# Mutating an antibody Fv against a YdhG-like domain-containing protein

The target is a YdhG-like domain-containing protein: MTYLSPVIVAIALFLCWNDGVCLWYIKPINMSQEVTDYIKKLQPWQIKVCETLRKTVKSIIPDVEERLQYGKPHYLKNGHYAAVIHAAKDKVSFMLFNATELPEIKGFFKSMSGPERKTATITEGQEVDYKQLGDLLKKASKSL

The starting Fv, numbered sequentially along each chain, is: VH: QITLKESGPTLVKPTQTLTLTCTFSGFSLYSGIVGVSWIRQPPGKALEWLASIDYLDDEYYNPSLKSRLTVTKDTSKNQVVLTMTNMDPVDTATYYCARADYSPLGYWGQGTLVTVSS VL: DIQMTQSPSSLSTSVGDRVTITCRASQDISYRVAWYQQKPGKAPKLLIYDGSKLLSGVASRFSGSGSGTDFTFTISSLQPEDVATYFCQQTYDISGTFGQGTKLEIK

Predicted complex (target, then binder):
Amino acid sequence: MTYLSPVIVAIALFLCWNDGVCLWYIKPINMSQEVTDYIKKLQPWQIKVCETLRKTVKSIIPDVEERLQYGKPHYLKNGHYAAVIHAAKDKVSFMLFNATELPEIKGFFKSMSGPERKTATITEGQEVDYKQLGDLLKKASKSL
Amino acid sequence: QITLKESGPTLVKPTQTLTLTCTFSGFSLYSGIVGVSWIRQPPGKALEWLASIDYLDDEYYNPSLKSRLTVTKDTSKNQVVLTMTNMDPVDTATYYCARADYSPLGYWGQGTLVTVSS
Amino acid sequence: DIQMTQSPSSLSTSVGDRVTITCRASQDISYRVAWYQQKPGKAPKLLIYDGSKLLSGVASRFSGSGSGTDFTFTISSLQPEDVATYFCQQTYDISGTFGQGTKLEIK
Repeated sequence: MTYLSPVIVAIALFLCWNDGVCLWYIKPINMSQEVTDYIKKLQPWQIKVCETLRKTVKSIIPDVEERLQYGKPHYLKNGHYAAVIHAAKDKVSFMLFNATELPEIKGFFKSMSGPERKTATITEGQEVDYKQLGDLLKKASKSL
Repeated sequence: QITLKESGPTLVKPTQTLTLTCTFSGFSLYSGIVGVSWIRQPPGKALEWLASIDYLDDEYYNPSLKSRLTVTKDTSKNQVVLTMTNMDPVDTATYYCARADYSPLGYWGQGTLVTVSS
Repeated sequence: DIQMTQSPSSLSTSVGDRVTITCRASQDISYRVAWYQQKPGKAPKLLIYDGSKLLSGVASRFSGSGSGTDFTFTISSLQPEDVATYFCQQTYDISGTFGQGTKLEIK
């Protein structure tokens, strides 16, 4: 089967103005296929969490670069690391970079490997405040 | 400067367990966004990835060899250790450790030849 | 498991010639390919990553192109020091599968 991902194909087809000129300015939604494939292999509850986190990151950082690095989605703003999604066997972790000034949230969002990296830990069945996570990301990534 | 060096036995008998240590300097697995990989190359043959460990402590194994491989790290010593059980003459190869930033293997050790023979 | 099929397996040509080596991936890997040079008795040396990005300090006669499943490595004008074996590697996932290699020699 020789078709592109729905996102990439839709943007490419939509953007050609009688093209002879494809529009470089209209960025594809920068959703890498490698990250899509990563998420599809997860447990059902993790798929839902990771898809929502992915959408949250894109909403906060529209020009974000998304790539799979060491088997985990990494997100960069202007070439600087902003966030990582890490699906482990029984949890999903959402790590924010440049997070020194962000408050910890006991039992949920804590420093890892120093004050500049903080991680939200999500387990199955947990209600997640994605707006709160988006706000934290927005604050940490503002200066990137 | 970034360096990696493999150490361990160069001769192993069939059925024995191989333990190799990668000692590195110029970077830390925790302070960077990096991983360390083990790759082997039988004489005159293709490179084969064996195992990796990354800055978030995830371990990755070649599925065809997974039951025989263990990778661990000792951050206080800047070391990554590979263990491979039940060695066989077909496992004779040069074993490399390498660091990847972002994905390609930009920094390699010199390699160590391990011969499996009775 | 992503397979990388590299061709040709060996190549003998003259100094100054253009050299082309190809790799085909068993699935779409976007631009995620790396190219290595390996001389006898030495570790592989990374030349090109992400399909076309030349590593700092690598001669400009080396280049890479392609996306999806078909990738090309080119030496624009072969030099004597380029005699080596060349490998592609998919860098799309952690397994980092390598091609079988292309042994490059001078006639």

Every structure and binding outcome here comes from a computed prediction rather than a measurement.

## Heavy-chain I33E

Is heavy-chain I33E bad news for binding? Yes, predicted binding suffers badly. In CDR-H1, I33 rests against target Y81 and F97, whereas the mutant cannot be placed reliably on the target. A charged carboxylate is probably a poor partner for these aromatic rings. The starting design remains the template.

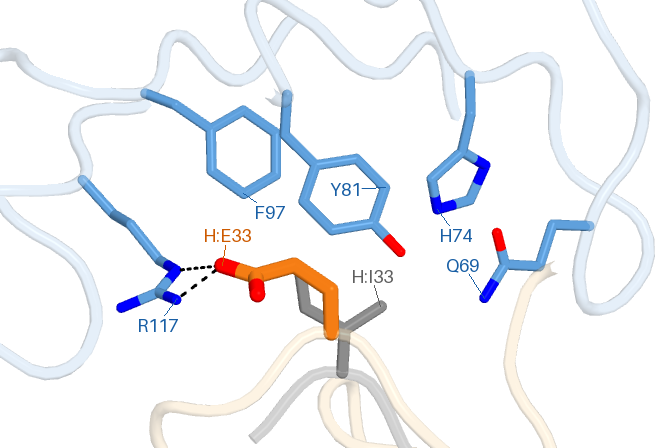
Heavy-chain I33E near target Y81 and F97, with the old side chain gray, the new one orange and target residues blue. The close-ups each come from a single predicted structure, whose polar contacts are dashed; a bond that most other predictions lack is treated as absent in the text.

## Heavy-chain S31D

Does heavy-chain S31D make the antibody less effective at binding? No, it is predicted to be about equally effective. This CDR-H1 residue hydrogen-bonds to target R117 through its backbone both before and after, which may explain why the side chain matters little. The template keeps serine.

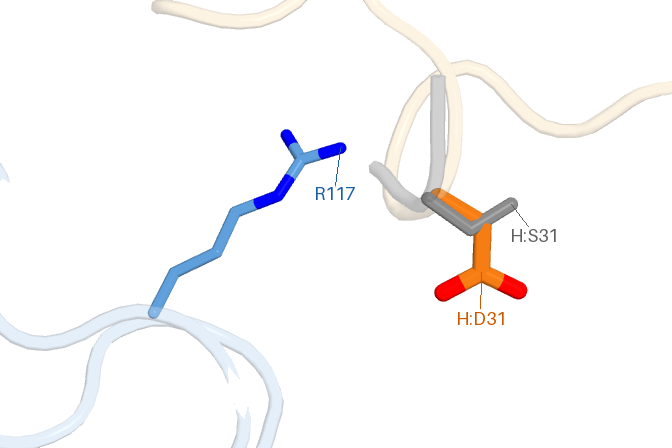
Heavy-chain S31D beside target R117, with the old binder laid onto the new pose.

## Heavy-chain I33V

Would heavy-chain I33V make the binder better? Probably, yes: predicted binding improves. Valine meets target Y81 and F97 just as isoleucine does, so the contacts alone do not explain the gain. Being one carbon smaller, it may fit more comfortably against the rings. This mutant becomes the template.

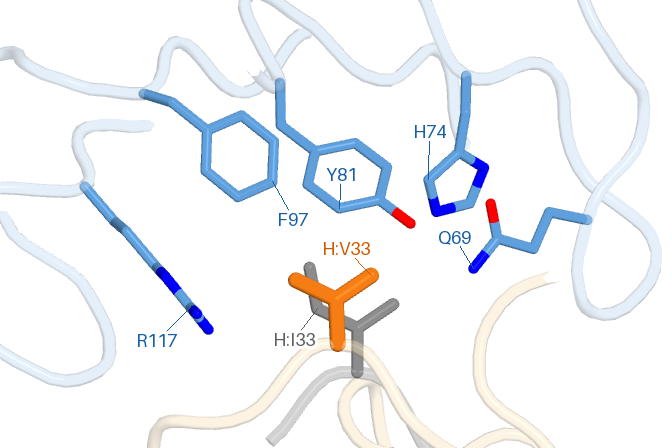
Heavy-chain I33V with target H74, Y81 and F97.

## Heavy-chain V34T and light-chain D28R

Do heavy-chain V34T and light-chain D28R spell trouble for binding? No, the prediction hardly moves. Heavy-chain residue 34 in CDR-H1 only grazes target Y70 in either form, and light-chain residue 28 in CDR-L1 has no lasting partner with either charge. Neither mutation is kept.

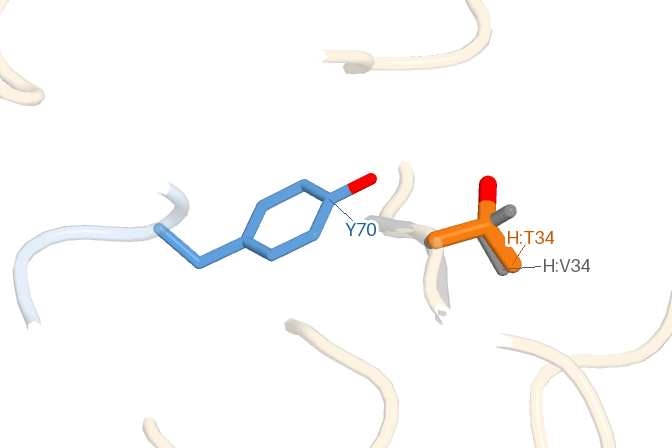
Heavy-chain V34T beside target Y70.

## Heavy-chain Y102R

Does heavy-chain Y102R weaken the hold on the target? No, modelled binding is about the same. The CDR-H3 tyrosine lies against target R67 and Q69. Arginine instead forms a salt bridge with target E65, touches L76 and makes a backbone hydrogen bond to R67, while bringing its positive charge close to that same residue.

Target R67 also gains a salt bridge with light-chain D50 and a like-charged neighbor in light-chain R32, and heavy-chain S31 loses its bond to target R117. The gains and costs plausibly cancel, and the template keeps tyrosine.

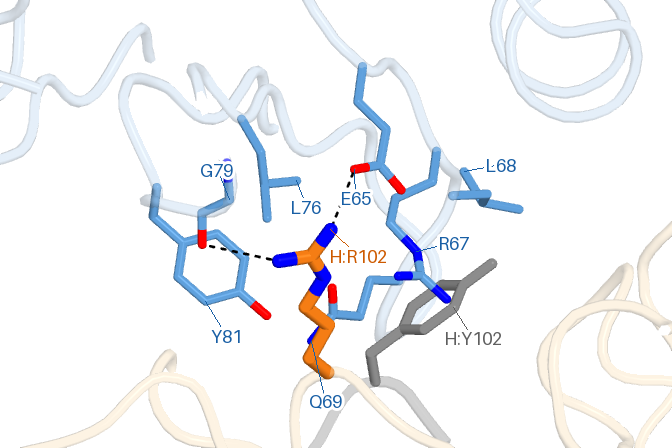
Heavy-chain Y102R among target E65, R67, Q69 and L76.

## Heavy-chain V33I and Y60E

Would heavy-chain V33I with Y60E improve the binder? Probably not; it looks far worse in the prediction. In CDR-H2, Y60 hydrogen-bonds to target K72 and the backbone of target Y70, while the shorter glutamate finds no stable partner. Isoleucine still meets target Y81 and F97, and new packing appears between heavy-chain Y55 and target M95 and between heavy-chain D58 and target K72.

Losing the tyrosine's bonds probably hurts, but V33I also undoes an earlier gain, so the blame cannot be cleanly divided. The template stands.

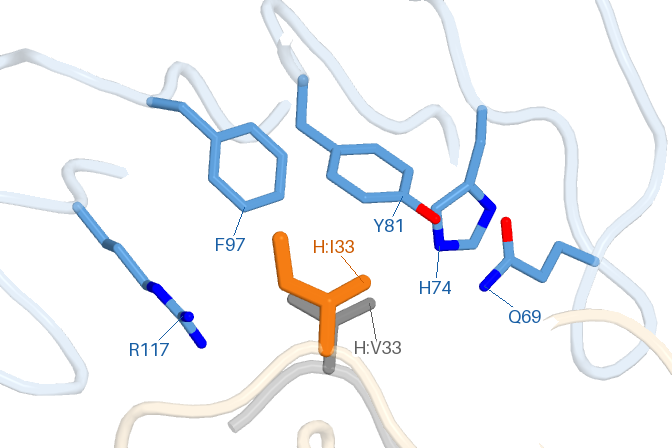
Heavy-chain V33I near target Y81 and F97.

## Heavy-chain V33M and A100L

Are heavy-chain V33M and A100L bad news for binding? Yes, predicted binding falls sharply. In the template, V33 touches target Y81 and F97, while A100 in CDR-H3 sits against target Y70 and hydrogen-bonds to it through the backbone. The mutant yields no trustworthy bound structure. Two larger side chains may crowd the site, though either could be responsible, and both are dropped.

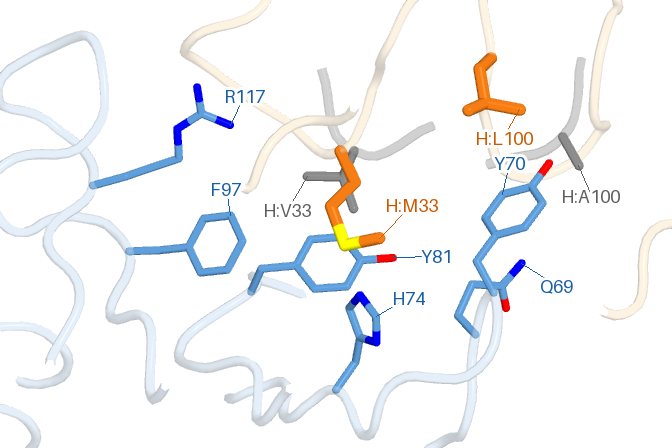
Heavy-chain V33M and A100L with target Y70, Y81 and F97.

## Heavy-chain A100N

Does heavy-chain A100N render the binder less effective? No, it is expected to bind about as well. Asparagine preserves both the backbone bond and the packing with target Y70, and heavy-chain Y55 picks up a contact with target R117. Position 100 apparently has room for more than a methyl group, so bulk there may not explain the previous mutant. The template keeps alanine.

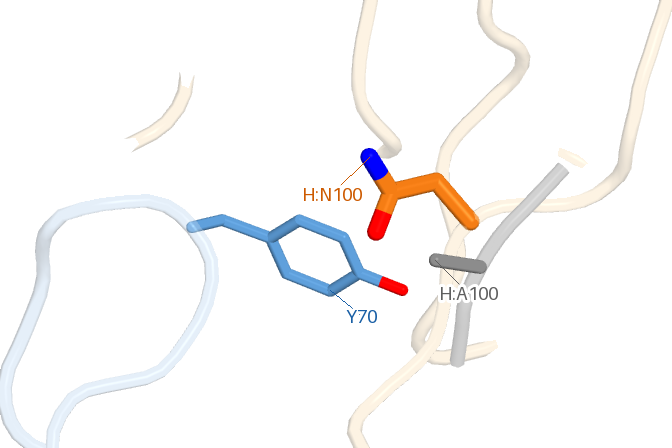
Heavy-chain A100N beside target Y70.

## Heavy-chain V33Y and light-chain D28E

Would heavy-chain V33Y and light-chain D28E make a better binder? Probably not; computed binding is worse. Tyrosine keeps valine's partners, target Y81 and F97, but the antibody shifts. Heavy-chain Y30 gains hydrogen bonds to target E116 and the S113 backbone, while heavy-chain S31 and D58 lose theirs to target R117 and H86, respectively.

Light-chain residue 28 has no consistent contact before or after, which makes the bulky ring the likelier cause. Neither mutation is carried forward.

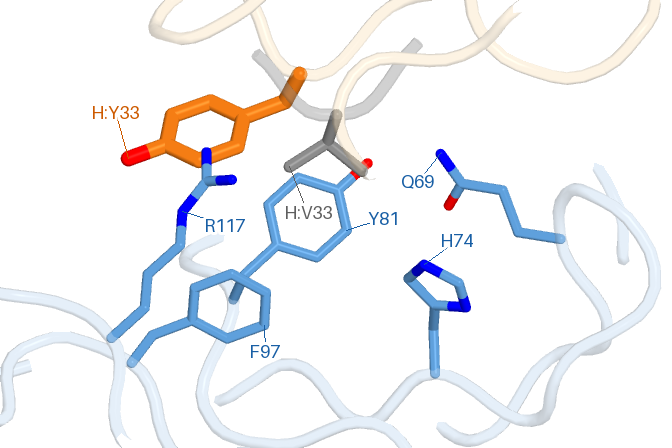
Heavy-chain V33Y with target H74, Y81, F97 and R117.

## Heavy-chain G35M and S103D

Do heavy-chain G35M and S103D mean bad news for binding? No, good news: predicted binding rises. In CDR-H1, G35 offers target Y70 a backbone hydrogen bond, whereas methionine lays a flexible, nonpolar side chain against it. Residue 103 in CDR-H3 makes no persistent contact in either form.

As the antibody resettles, heavy-chain V33 gains a backbone bond to target Y70, heavy-chain Y55 meets target F97, and heavy-chain Y102 hydrogen-bonds to target E65. Heavy-chain S31 loses its bond to target R117. Closer packing around Y70 may help, but neither mutation is tested alone. Both enter the template.

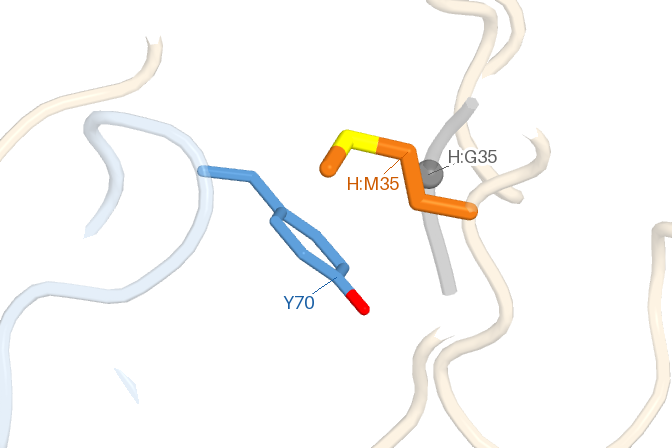
Heavy-chain G35M beside target Y70.

## Heavy-chain V33S

Does heavy-chain V33S leave the antibody less effective? Yes, far less effective in the model. Serine retains the backbone bond to target Y70 and the contact with Y81, but no longer reaches F97. The antibody moves, and heavy-chain D54 and light-chain I94 stop packing against target Y70. A small polar group seems unable to fill this aromatic site, so valine stays.

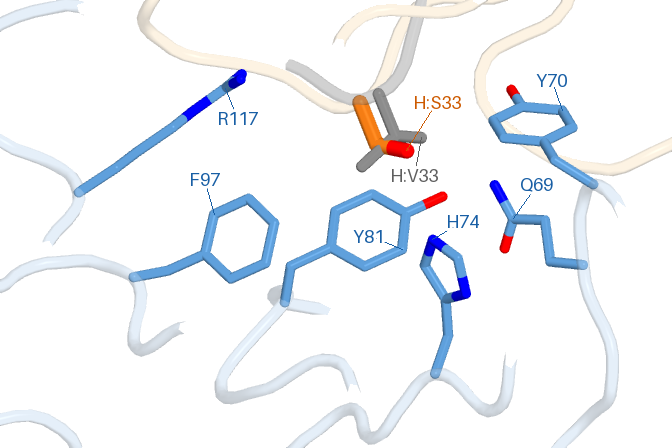
Heavy-chain V33S near target Y70, Y81 and F97.

## Light-chain S30R

Would light-chain S30R improve matters? Probably not; predicted binding looks essentially unchanged. The CDR-L1 serine just brushes target E34, and arginine leans on target Q33 instead. No salt bridge appears, which may be why the added charge brings no clear benefit. The template keeps serine.

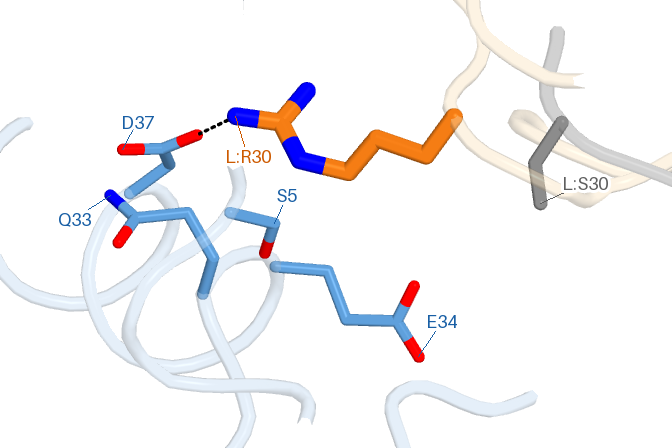
Light-chain S30R with target Q33, E34 and D37.

## Heavy-chain L56N and light-chain R32Y

Are heavy-chain L56N and light-chain R32Y a problem for binding? Yes, predicted binding suffers greatly. Heavy-chain L56 in CDR-H2 nestles against target K72 and M95. Light-chain R32 in CDR-L1 forms a salt bridge with target E34 and hydrogen-bonds to the L68 backbone, despite lying near the positive R67.

The mutant has no dependable placement on the target. Losing nonpolar packing, losing the charge pair, or both could account for this. Neither mutation is kept.

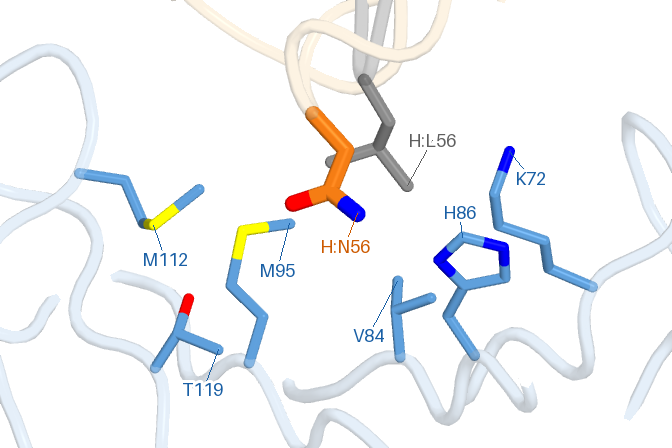
Heavy-chain L56N among target K72, V84, H86 and M95.

## Heavy-chain D101Y

Does heavy-chain D101Y make the binder less effective? No, it is predicted to be more effective. This CDR-H3 residue keeps its backbone bonds to target Q69 and Y70, and the new ring settles against target Y81. That added aromatic contact probably supplies the gain. Meanwhile, heavy-chain Y30 trades its backbone bond to target R117 for packing against it. This mutant becomes the template.

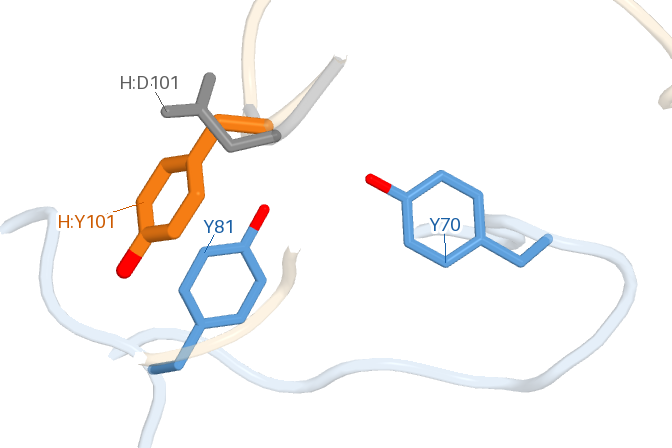
Heavy-chain D101Y with target Y70 and Y81.

## What the target wants from a binder

The best design carries heavy-chain I33V, G35M, D101Y and S103D, and is predicted to bind far better than the start.

Its sequence is: VH: QITLKESGPTLVKPTQTLTLTCTFSGFSLYSGVVMVSWIRQPPGKALEWLASIDYLDDEYYNPSLKSRLTVTKDTSKNQVVLTMTNMDPVDTATYYCARAYYDPLGYWGQGTLVTVSS VL: DIQMTQSPSSLSTSVGDRVTITCRASQDISYRVAWYQQKPGKAPKLLIYDGSKLLSGVASRFSGSGSGTDFTFTISSLQPEDVATYFCQQTYDISGTFGQGTKLEIK

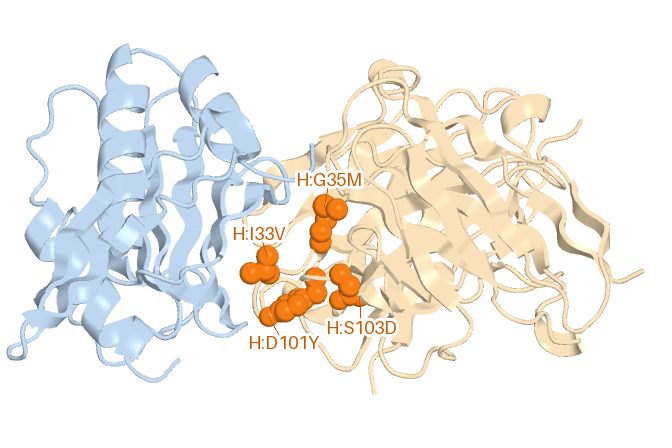
The whole final complex, with the target pale blue, the binder pale orange and side chains that differ from the start as orange spheres.

The predictions favor a binder that fits closely around target Y70, Y81 and F97. Heavy-chain position 33 does best with compact, nonpolar valine, and heavy-chain 101 with a tyrosine that reaches Y81. Heavy-chain M35, favored in combination with D103, joins heavy-chain D54 and Y55 and light-chain I94 around target Y70.

Polar contacts surround this core in the model. Acidic heavy-chain D54 and D58 pair with target K72, while light-chain R32 and D50 pair with target E34 and R67, respectively. The predictions also favor keeping hydrogen-bonding Y60 and nonpolar L56 on the heavy chain and positive R32 on the light chain, although that evidence comes from double mutants.

The mutations tried at heavy-chain 31, 34 and 102 and light-chain 28 and 30 offer no computed advantage. Above all, the predictions argue against glutamate or serine at heavy-chain 33, and probably against long or bulky side chains there too.